The starting design was a 120-residue nanobody (VHH) modelled against a DUF2116 family Zn-ribbon domain-containing protein from Saprospiraceae. All structures and outcomes here were computed predictions, not experimental results.

Target sequence: MKGKCKLCNDTFVGRAGKMFCTIKCKNIYHKDLIQKTNFAAIPTDKILHRNRSILFEIMDAGNFKQKKVERKLLDSKKFNWHHYTHVHKNVKGKLLQIIYDYSWMIFSDQEVLIKKVNKITR

Starting nanobody, numbered sequentially rather than by an antibody scheme: QVQLQESGGGLVQPGGSLRLSCAASGSISSMILNGWYRQDPGKGRELVALIDDGGYTDYAGSVKGRFTISRDNAKNTVYLEMSSLKPEDTAVYYCNALKEISIPDYEEFWGQGTQVTVSS

This is the structural model for those sequences.
């Protein structure tokens, strides 16, 4: 069986589905893939990390399980409302934005509920 | 289903103390957050104190060190101990409870309010 190496494009003999001629080529290919992804992710990761730090500090260094604050407190800290890591959807179809281990939602009367979330199944 | 009723308000001199009570008519076992708010005529409603179901508390800066929120689960009652009262603490005080149904669905309960007046 003949394959073409994903890194060097050399023809090699191997089992069906093998993508690299050597483990060295496989490792170089995946290292480069990770480095390129990390570099592209830097601007967004900074926003996400800063958002999480803002919430962590408001939550008294993680001591609170939940807390209501005025929306203007988050605005004054320049919290970025459009950046989160994932979304939780409940049985009624309502959405909750989650940034790592915290969630927020705009509650009534310009309050924000912040909650420590240990695990929410995707 | 759950009704909240405040008591303990009244007229007090500056530097005085009051204890507000918020009695719930049912179980508070699913309440994740309890709080006290206050509203002065001509101003918006202000969060005063919070306590979560793990017992952690938070306070508005203007009352920190003077007010203490606590919860007695056996009596289904939340308290606000107010000391060193100032004229600017004059307001209607409302208790609040937050029940978690299914994240992010919550049910919020409010009391009817109790007047606190701090005047010489």
């Amino acid at each position: 069986m003949k394959g073409k190496c994903k890194l060097c494009n050399d023809t090699f003999v191997g089992r069906a589905g093998k993508m690299f001629c050597t483990i060295k080529c496989k490792n170089i290919y995946h290292k480069d893939l990770i480095q390129k992804t990390n570099f592209a992710a830097i601007p967004t990761d900074k926003i996400l990390h800063r958002n999480r730090s803002i919430l962590f500090e408001i939550m008294d260094a993680g001591n609170f399980k939940q807390k209501k604050v005025e929306r203007k407190l988050l605005d004054s800290k320049k919290f970025n409302w459009h950046h989160y890591t994932h979304v939780h959807k409940n049985v009624k179809g309502k959405l909750l934005q989650i940034i790592y281990d915290y969630s927020w939602m705009i509650f009534s009367d310009q309050e924000v509920l912040i909650k420590k979330v240990n695990k929410i199944t995707r | 289903q759950v009704q909240l009723q405040e008591s303990g308000g009244g007229l007090v001199q500056p530097g005085g103390s009051l204890r507000l009570s918020c009695a719930a008519s049912g179980s508070i076992s699913s309440m994740i957050l309890n709080g006290w708010y206050r509203q002065d005529p001509g101003k918006g409603r202000e969060l005063v104190a919070l306590i979560d179901d793990g017992g952690y508390t938070d306070y508005a800066g203007s009352v920190k060190g003077r007010f203490t929120i606590s919860r007695d689960n056996a009596k289904n009652t939340v308290y606000l101990e107010m000391s060193s009262l100032k004229p600017e603490d004059t307001a209607v005080y409302y208790c609040n409870a937050l029940k978690e149904i299914s994240i992010p669905d919550y049910e919020e309960f409010w009391g009817q309010g109790t007047q606190v007046t701090v005047s010489s």

The binder sat across the target's strands and adjoining loops. CDR1 and CDR2 covered target Asn63 to Lys68, with binder Tyr37, Leu50, Asn96 and Glu108 converging on Lys68. CDR3 lay over a hydrophobic patch formed by target Leu96, Met105, Phe107 and Leu113. Each mutant was built on, and compared with, the best design so far, called the parent.

## Mutant 1: I103Y/Y106S

The prediction for I103Y/Y106S was greatly reduced binding. Binder Ile103 had rested on target Leu96 and Lys115, and binder Tyr106 on target Met105, Phe107 and Leu113. The mutant could not be placed reliably. Serine may have left the patch uncovered, but the two mutations were not separated.

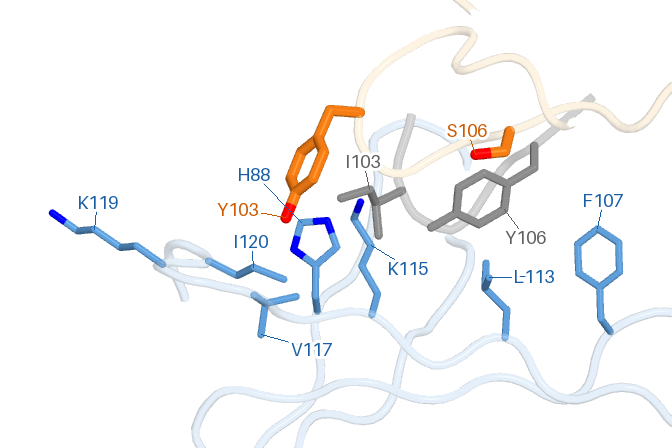
I103Y/Y106S overlaid on the parent's pose near target Phe107, Leu113 and Lys115, with old side chains gray, new ones orange and target residues blue. In every panel, a dashed line is a polar contact in that particular model; the text counts only contacts that most of the models share.

## Mutant 2: Y56H/T57D

Due to Y56H/T57D, the modelled interaction was severely undermined. Binder Tyr56 had lain against target Asn63 and Phe64, while binder Thr57 only grazed Phe64. No dependable binding geometry emerged, leaving the cause unresolved.

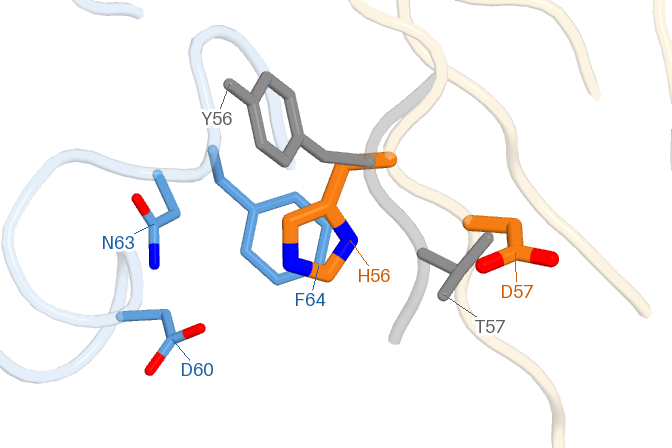
Y56H/T57D beside target Asp60, Asn63 and Phe64.

## Mutant 3: L50R/P104F

With L50R/P104F in place, the binder was predicted to fall far short of the parent. Binder Leu50 had touched target Lys68, and binder Pro104 had nestled among target Asn90, Lys94, Leu96 and Met105. The mutant's placement was uncertain. Arginine may have repelled Lys68, although the phenylalanine could also have contributed.

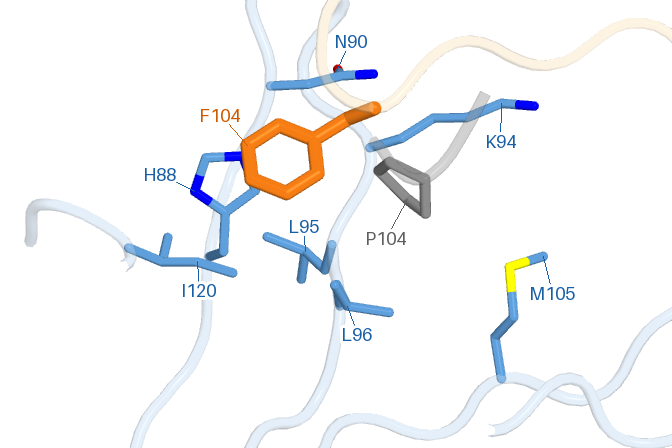
P104F overlaid on the parent's pose near target Asn90, Lys94, Leu96 and Met105.

## Mutant 4: D52E

The computed verdict on D52E was strongly detrimental. Binder Asp52 had hydrogen-bonded to the backbone of target Lys65 and leaned against Gln66. Glutamate kept the charge and added just one methylene, yet no reliable complex emerged in this parent. The contacts did not explain so large a loss.

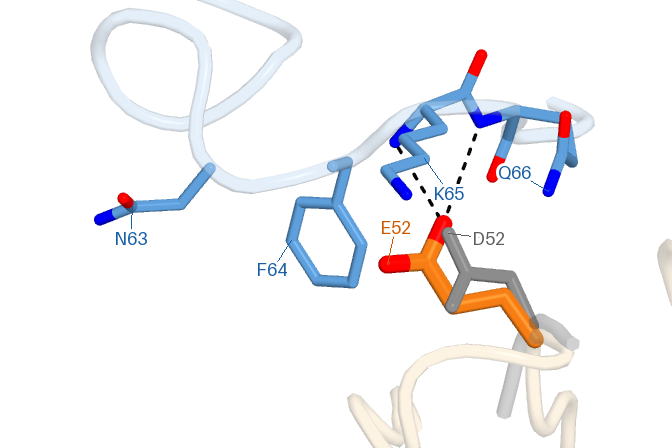
D52E beside target Phe64, Lys65 and Gln66.

## Mutant 5: P104Y/Y106F

With P104Y/Y106F, the binder was expected to bind more tightly, and it became the parent. Binder Tyr104 kept proline's contact with target Leu96, gave up Lys94 and Met105, and met His88 through packing and a hydrogen bond. Its backbone bonded to target Asn90.

Binder Phe106 still covered target Met105, Phe107 and Leu113, adding contact with Lys115 and a backbone hydrogen bond to Lys92. Replacing proline frees a backbone NH and relaxes the chain, which may have helped CDR3 settle, but neither mutation was tested alone.

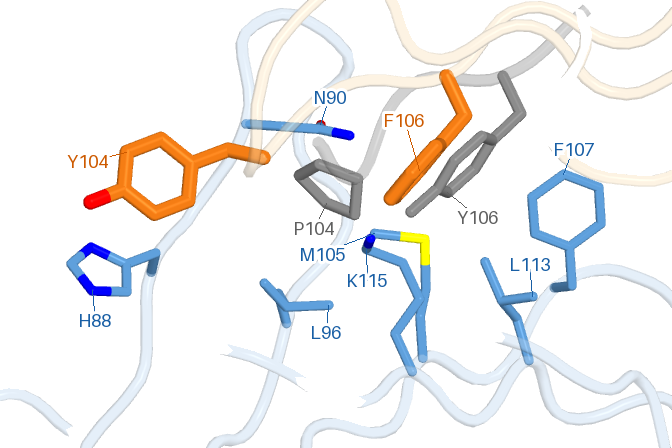
P104Y/Y106F among target His88, Asn90, Leu96, Met105 and Leu113.

## Mutant 6: L98G/Y104T

L98G/Y104T was predicted to reduce binding sharply. Binder Leu98 had covered target Phe107 and Leu113, and binder Tyr104 had covered target His88 and Leu96. The mutant found no convincing position, possibly because both replacements removed nonpolar surface and glycine loosened the loop.

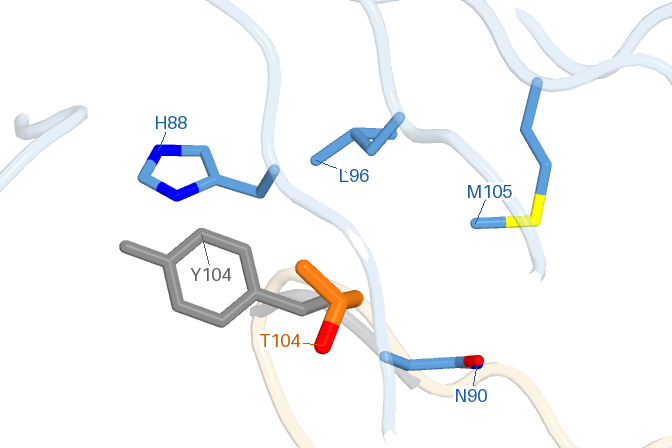
Y104T near target His88, Asn90, Leu96 and Met105.

## Mutant 7: D52E

When D52E was made on the P104Y/Y106F parent, the modelled interaction was reinforced, and the mutation was carried forward. Binder Glu52 retained aspartate's bond to the target Lys65 backbone, added hydrogen bonds to the backbone and side chain of Gln66, and touched Phe64.

Longer reach plausibly allowed these contacts. The same mutation had fared very badly in mutant 4, so its effect appeared to depend on the CDR3 background, though the contacts did not reveal how.

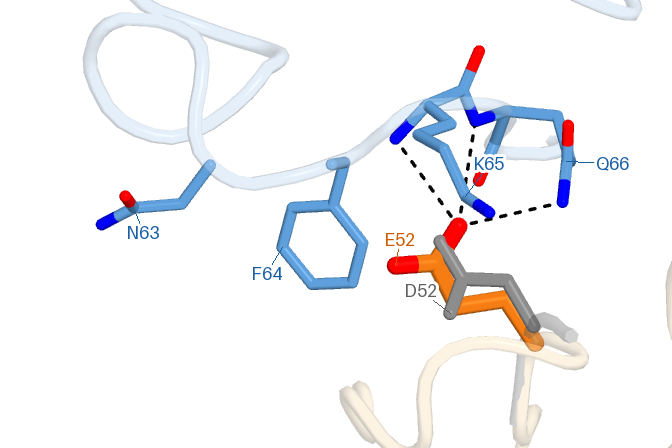
D52E alongside target Asn63, Phe64, Lys65 and Gln66.

## Mutant 8: D105N/F106Y

With D105N/F106Y in place, predicted binding fell far below the parent's. Binder Asp105 had hydrogen-bonded to target Asn90, whereas asparagine only skimmed Asn90, Val91 and Lys92. Binder Tyr106 lost the backbone bond to target Lys92 and the contact with Phe107. Losing a negative charge near lysine or restoring the ring hydroxyl could each have mattered.

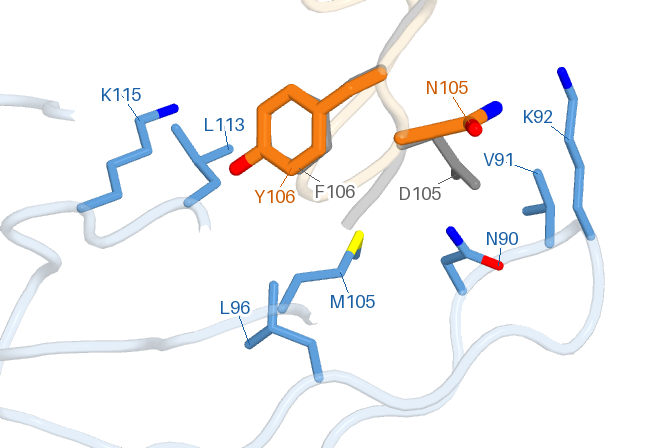
D105N/F106Y near target Asn90, Lys92, Met105 and Leu113.

## Mutant 9: L50D

L50D was computed to be detrimental. Binder Leu50 had rested against target Lys68, but aspartate made no lasting target contact despite its complementary charge. Binder Tyr37 also lost target Glu111 and binder Leu33 lost target Lys67, while binder Asp105 gained a contact with target Lys92. Leucine probably suited the hydrocarbon stem of Lys68 better than a short carboxylate did.

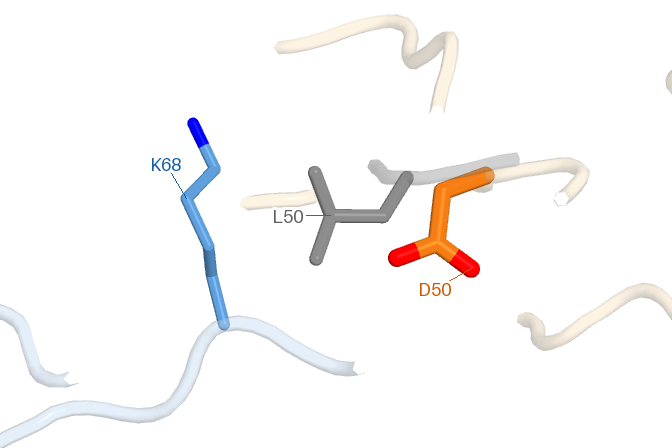
L50D beside target Lys68.

## Mutant 10: D53L/Y56N

With D53L/Y56N, tighter binding was expected, and both mutations joined the parent. Binder Asn56 kept tyrosine's contact with target Phe64 and added a hydrogen bond to the Asn63 backbone. Binder Leu53 only brushed target Gln66, which lost its hydrogen bonds to binder Asp53 and the Ile32 backbone. The new bond may have outweighed those losses, but the gain could not be assigned to either mutation.

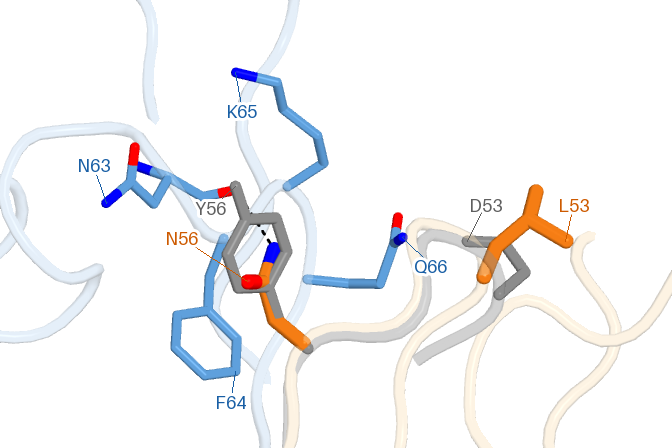
D53L/Y56N along target Asn63, Phe64, Lys65 and Gln66.

## Mutant 11: L53A/Y104H

The prediction for L53A/Y104H was reduced binding. Binder Ala53, like leucine, hardly reached target Gln66. Binder His104 retained target Leu96 and the backbone bond to Asn90 but lost His88, and binder Leu33 slipped off target Lys68. Reduced packing was a plausible cause, with each mutation's share unknown.

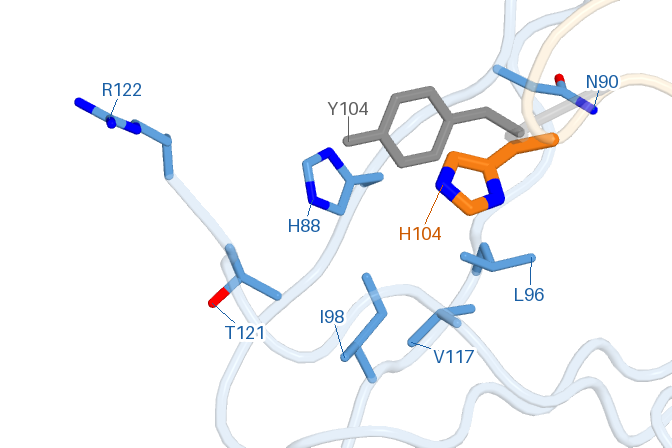
Y104H near target His88, Asn90 and Leu96.

## Mutant 12: Y104V

Y104V left the modelled binding strength about the same, and the parent kept tyrosine. Binder Val104 preserved the contacts with target His88 and Leu96 and the backbone bond to Asn90, and also pressed against Asn90. Binder Phe106 lost its backbone bond to target Lys92. An aromatic ring therefore seemed dispensable at position 104.

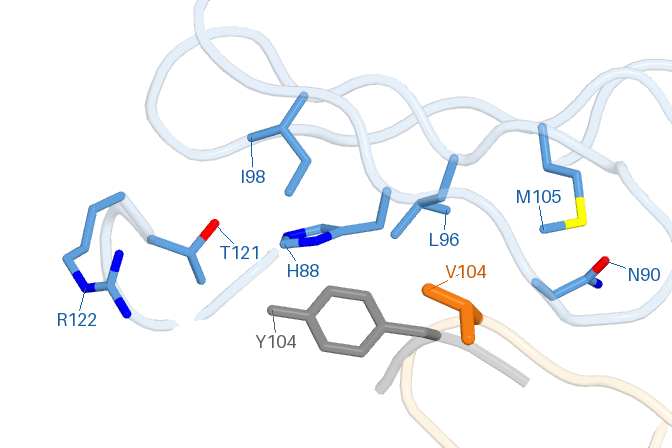
Y104V near target His88, Asn90, Leu96 and Met105.

## Mutant 13: Y104R

With Y104R in place, the binder was predicted to underperform the parent by a wide margin. Binder Arg104 left target His88, Asn90 and Leu96 for Asp75 and Trp81, forming a salt bridge with Asp75 but approaching the like-charged Arg71. Binder Leu33, Glu52 and Phe106 also lost contacts, suggesting a shifted pose that the salt bridge could not pay for.

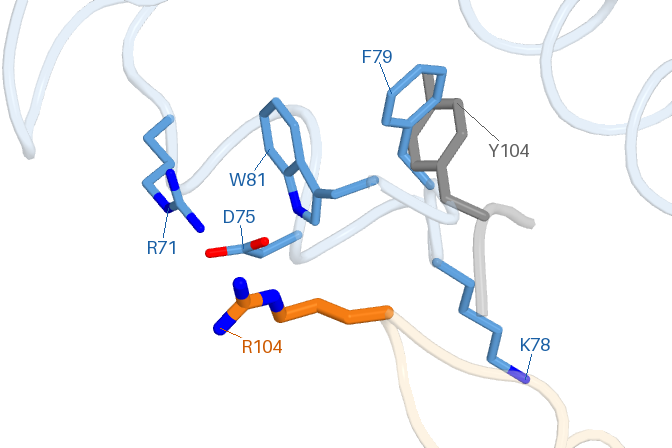
Y104R, with the parent overlaid on the new pose, near target Arg71, Asp75 and Trp81.

## Mutant 14: L50W

The computed verdict on L50W was highly detrimental. Binder Trp50 touched target Lys68 as leucine had, but binder Asn96 lost its hydrogen bond to that lysine. The bulky indole may have disturbed the arrangement holding Lys68.

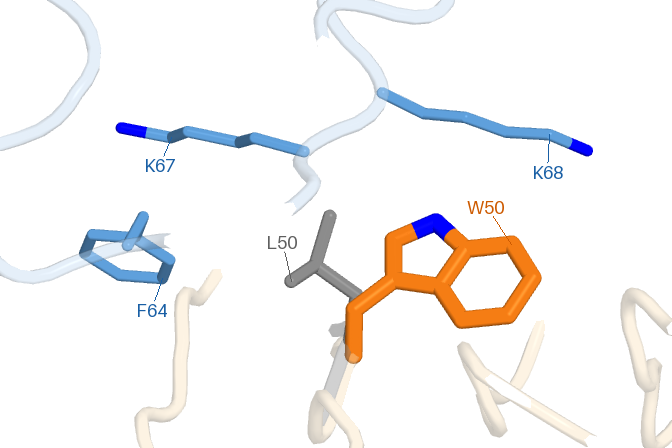
L50W beside target Phe64, Lys67 and Lys68.

## Mutant 15: L50E/E52K

With L50E/E52K, the binder was expected to bind far less tightly. Binder Leu50 had supported target Lys68, and binder Glu52 had hydrogen-bonded to target Lys65 and Gln66. No trustworthy pose was obtained. A lysine side chain cannot accept hydrogen bonds as glutamate does, which may have compounded the loss of leucine.

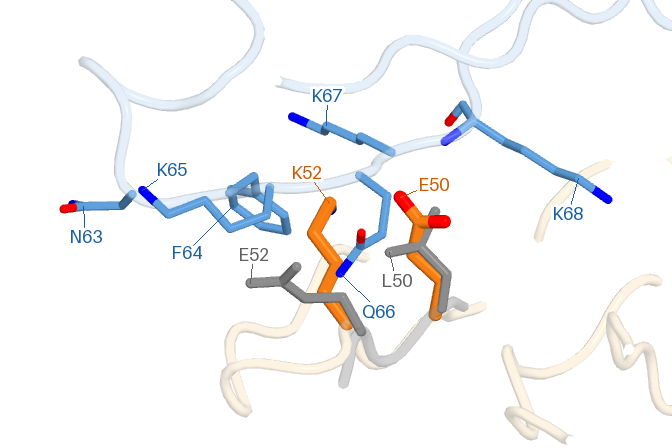
L50E/E52K overlaid on the parent's pose along target Asn63 to Lys68.

## Mutant 16: L53Y/N56F

L53Y/N56F was predicted to reduce binding. Binder Tyr53 remained at the fringe of target Gln66. Binder Phe56 lay against target Asn63 and Phe64 but lacked asparagine's bond to the Asn63 backbone. As in mutant 10, this hinted that the bond was useful, though position 53 again changed too.

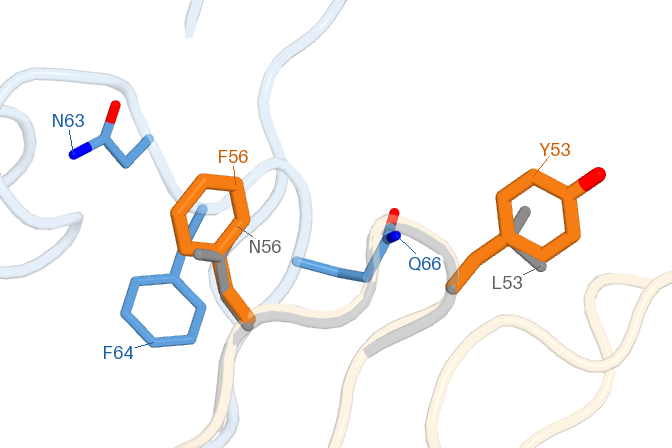
L53Y/N56F near target Asn63, Phe64 and Gln66.

## Mutant 17: L33E/Y104F

Due to L33E/Y104F, the modelled interaction was greatly weakened. Binder Leu33 had stretched along target Gln66, Lys67 and Lys68, while binder Tyr104 had met target His88 and Leu96. The mutant could not be positioned with confidence. Charging a nonpolar contact was the more drastic change, but its effect was not isolated.

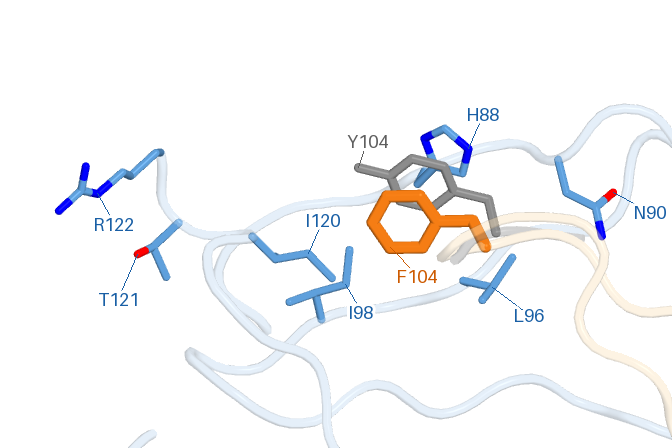
Y104F near target His88, Asn90, Leu96 and Ile98.

## Mutant 18: L98Q/Y104F

With L98Q/Y104F in place, the binder was predicted to trail far behind the parent. No credible complex was found. Polar glutamine may have suited target Phe107 and Leu113 poorly compared with binder Leu98. However, this mutant and the previous one both removed the hydroxyl of binder Tyr104, so Y104F could not be assumed harmless.

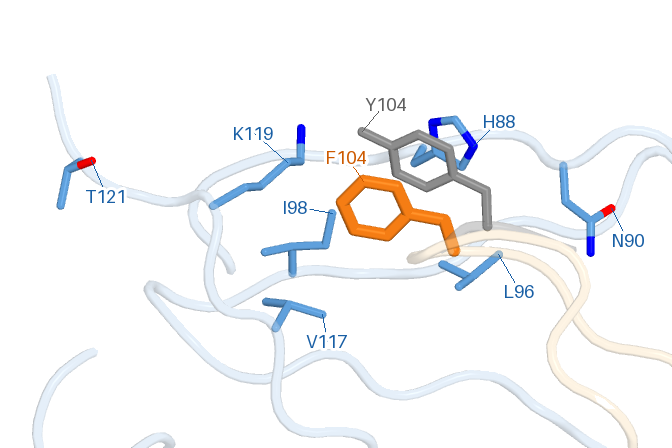
Y104F beside target His88, Asn90, Leu96 and Val117.

## The resulting design

The best design was mutant 10, carrying D52E/D53L/Y56N/P104Y/Y106F. It was predicted to bind far better than the start, with moderate confidence in its interface.

Final sequence: QVQLQESGGGLVQPGGSLRLSCAASGSISSMILNGWYRQDPGKGRELVALIELGGNTDYAGSVKGRFTISRDNAKNTVYLEMSSLKPEDTAVYYCNALKEISIYDFEEFWGQGTQVTVSS

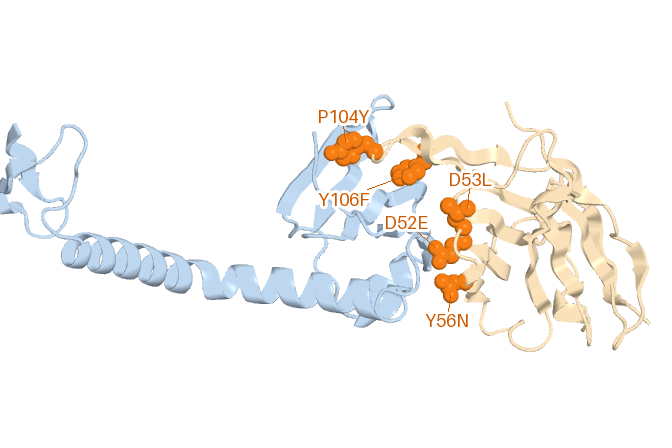
The whole final complex, with the target pale blue, the binder pale orange and side chains that differ from the start as orange spheres.

## What the predictions favored

Along target Asn63 to Gln66, the predictions favored side chains able to hydrogen-bond to the backbone: binder Asn56 and Glu52, the latter only after CDR3 had changed. Around target Lys68, they favored binder Leu33 and Leu50 beside polar Tyr37, Asn96 and Glu108. Binder Asp58, Glu108 and Glu100 formed salt bridges to target Lys67, Lys68 and Lys115, respectively, but were never varied.

Over the hydrophobic patch, the preferred design used binder Leu98 and Phe106, with Asp105 bonded to target Asn90. Tyrosine or valine at binder position 104 served to cover target His88 and Leu96.

Single mutations argued for avoiding aspartate or tryptophan at binder position 50 and arginine at 104. Paired mutations warned more tentatively against lysine at 52, neutralizing Asp105, and small or polar replacements at 33, 98 and 106. Even beside the target's lysines, the predictions favored keeping well-fitted leucines over adding acidic side chains.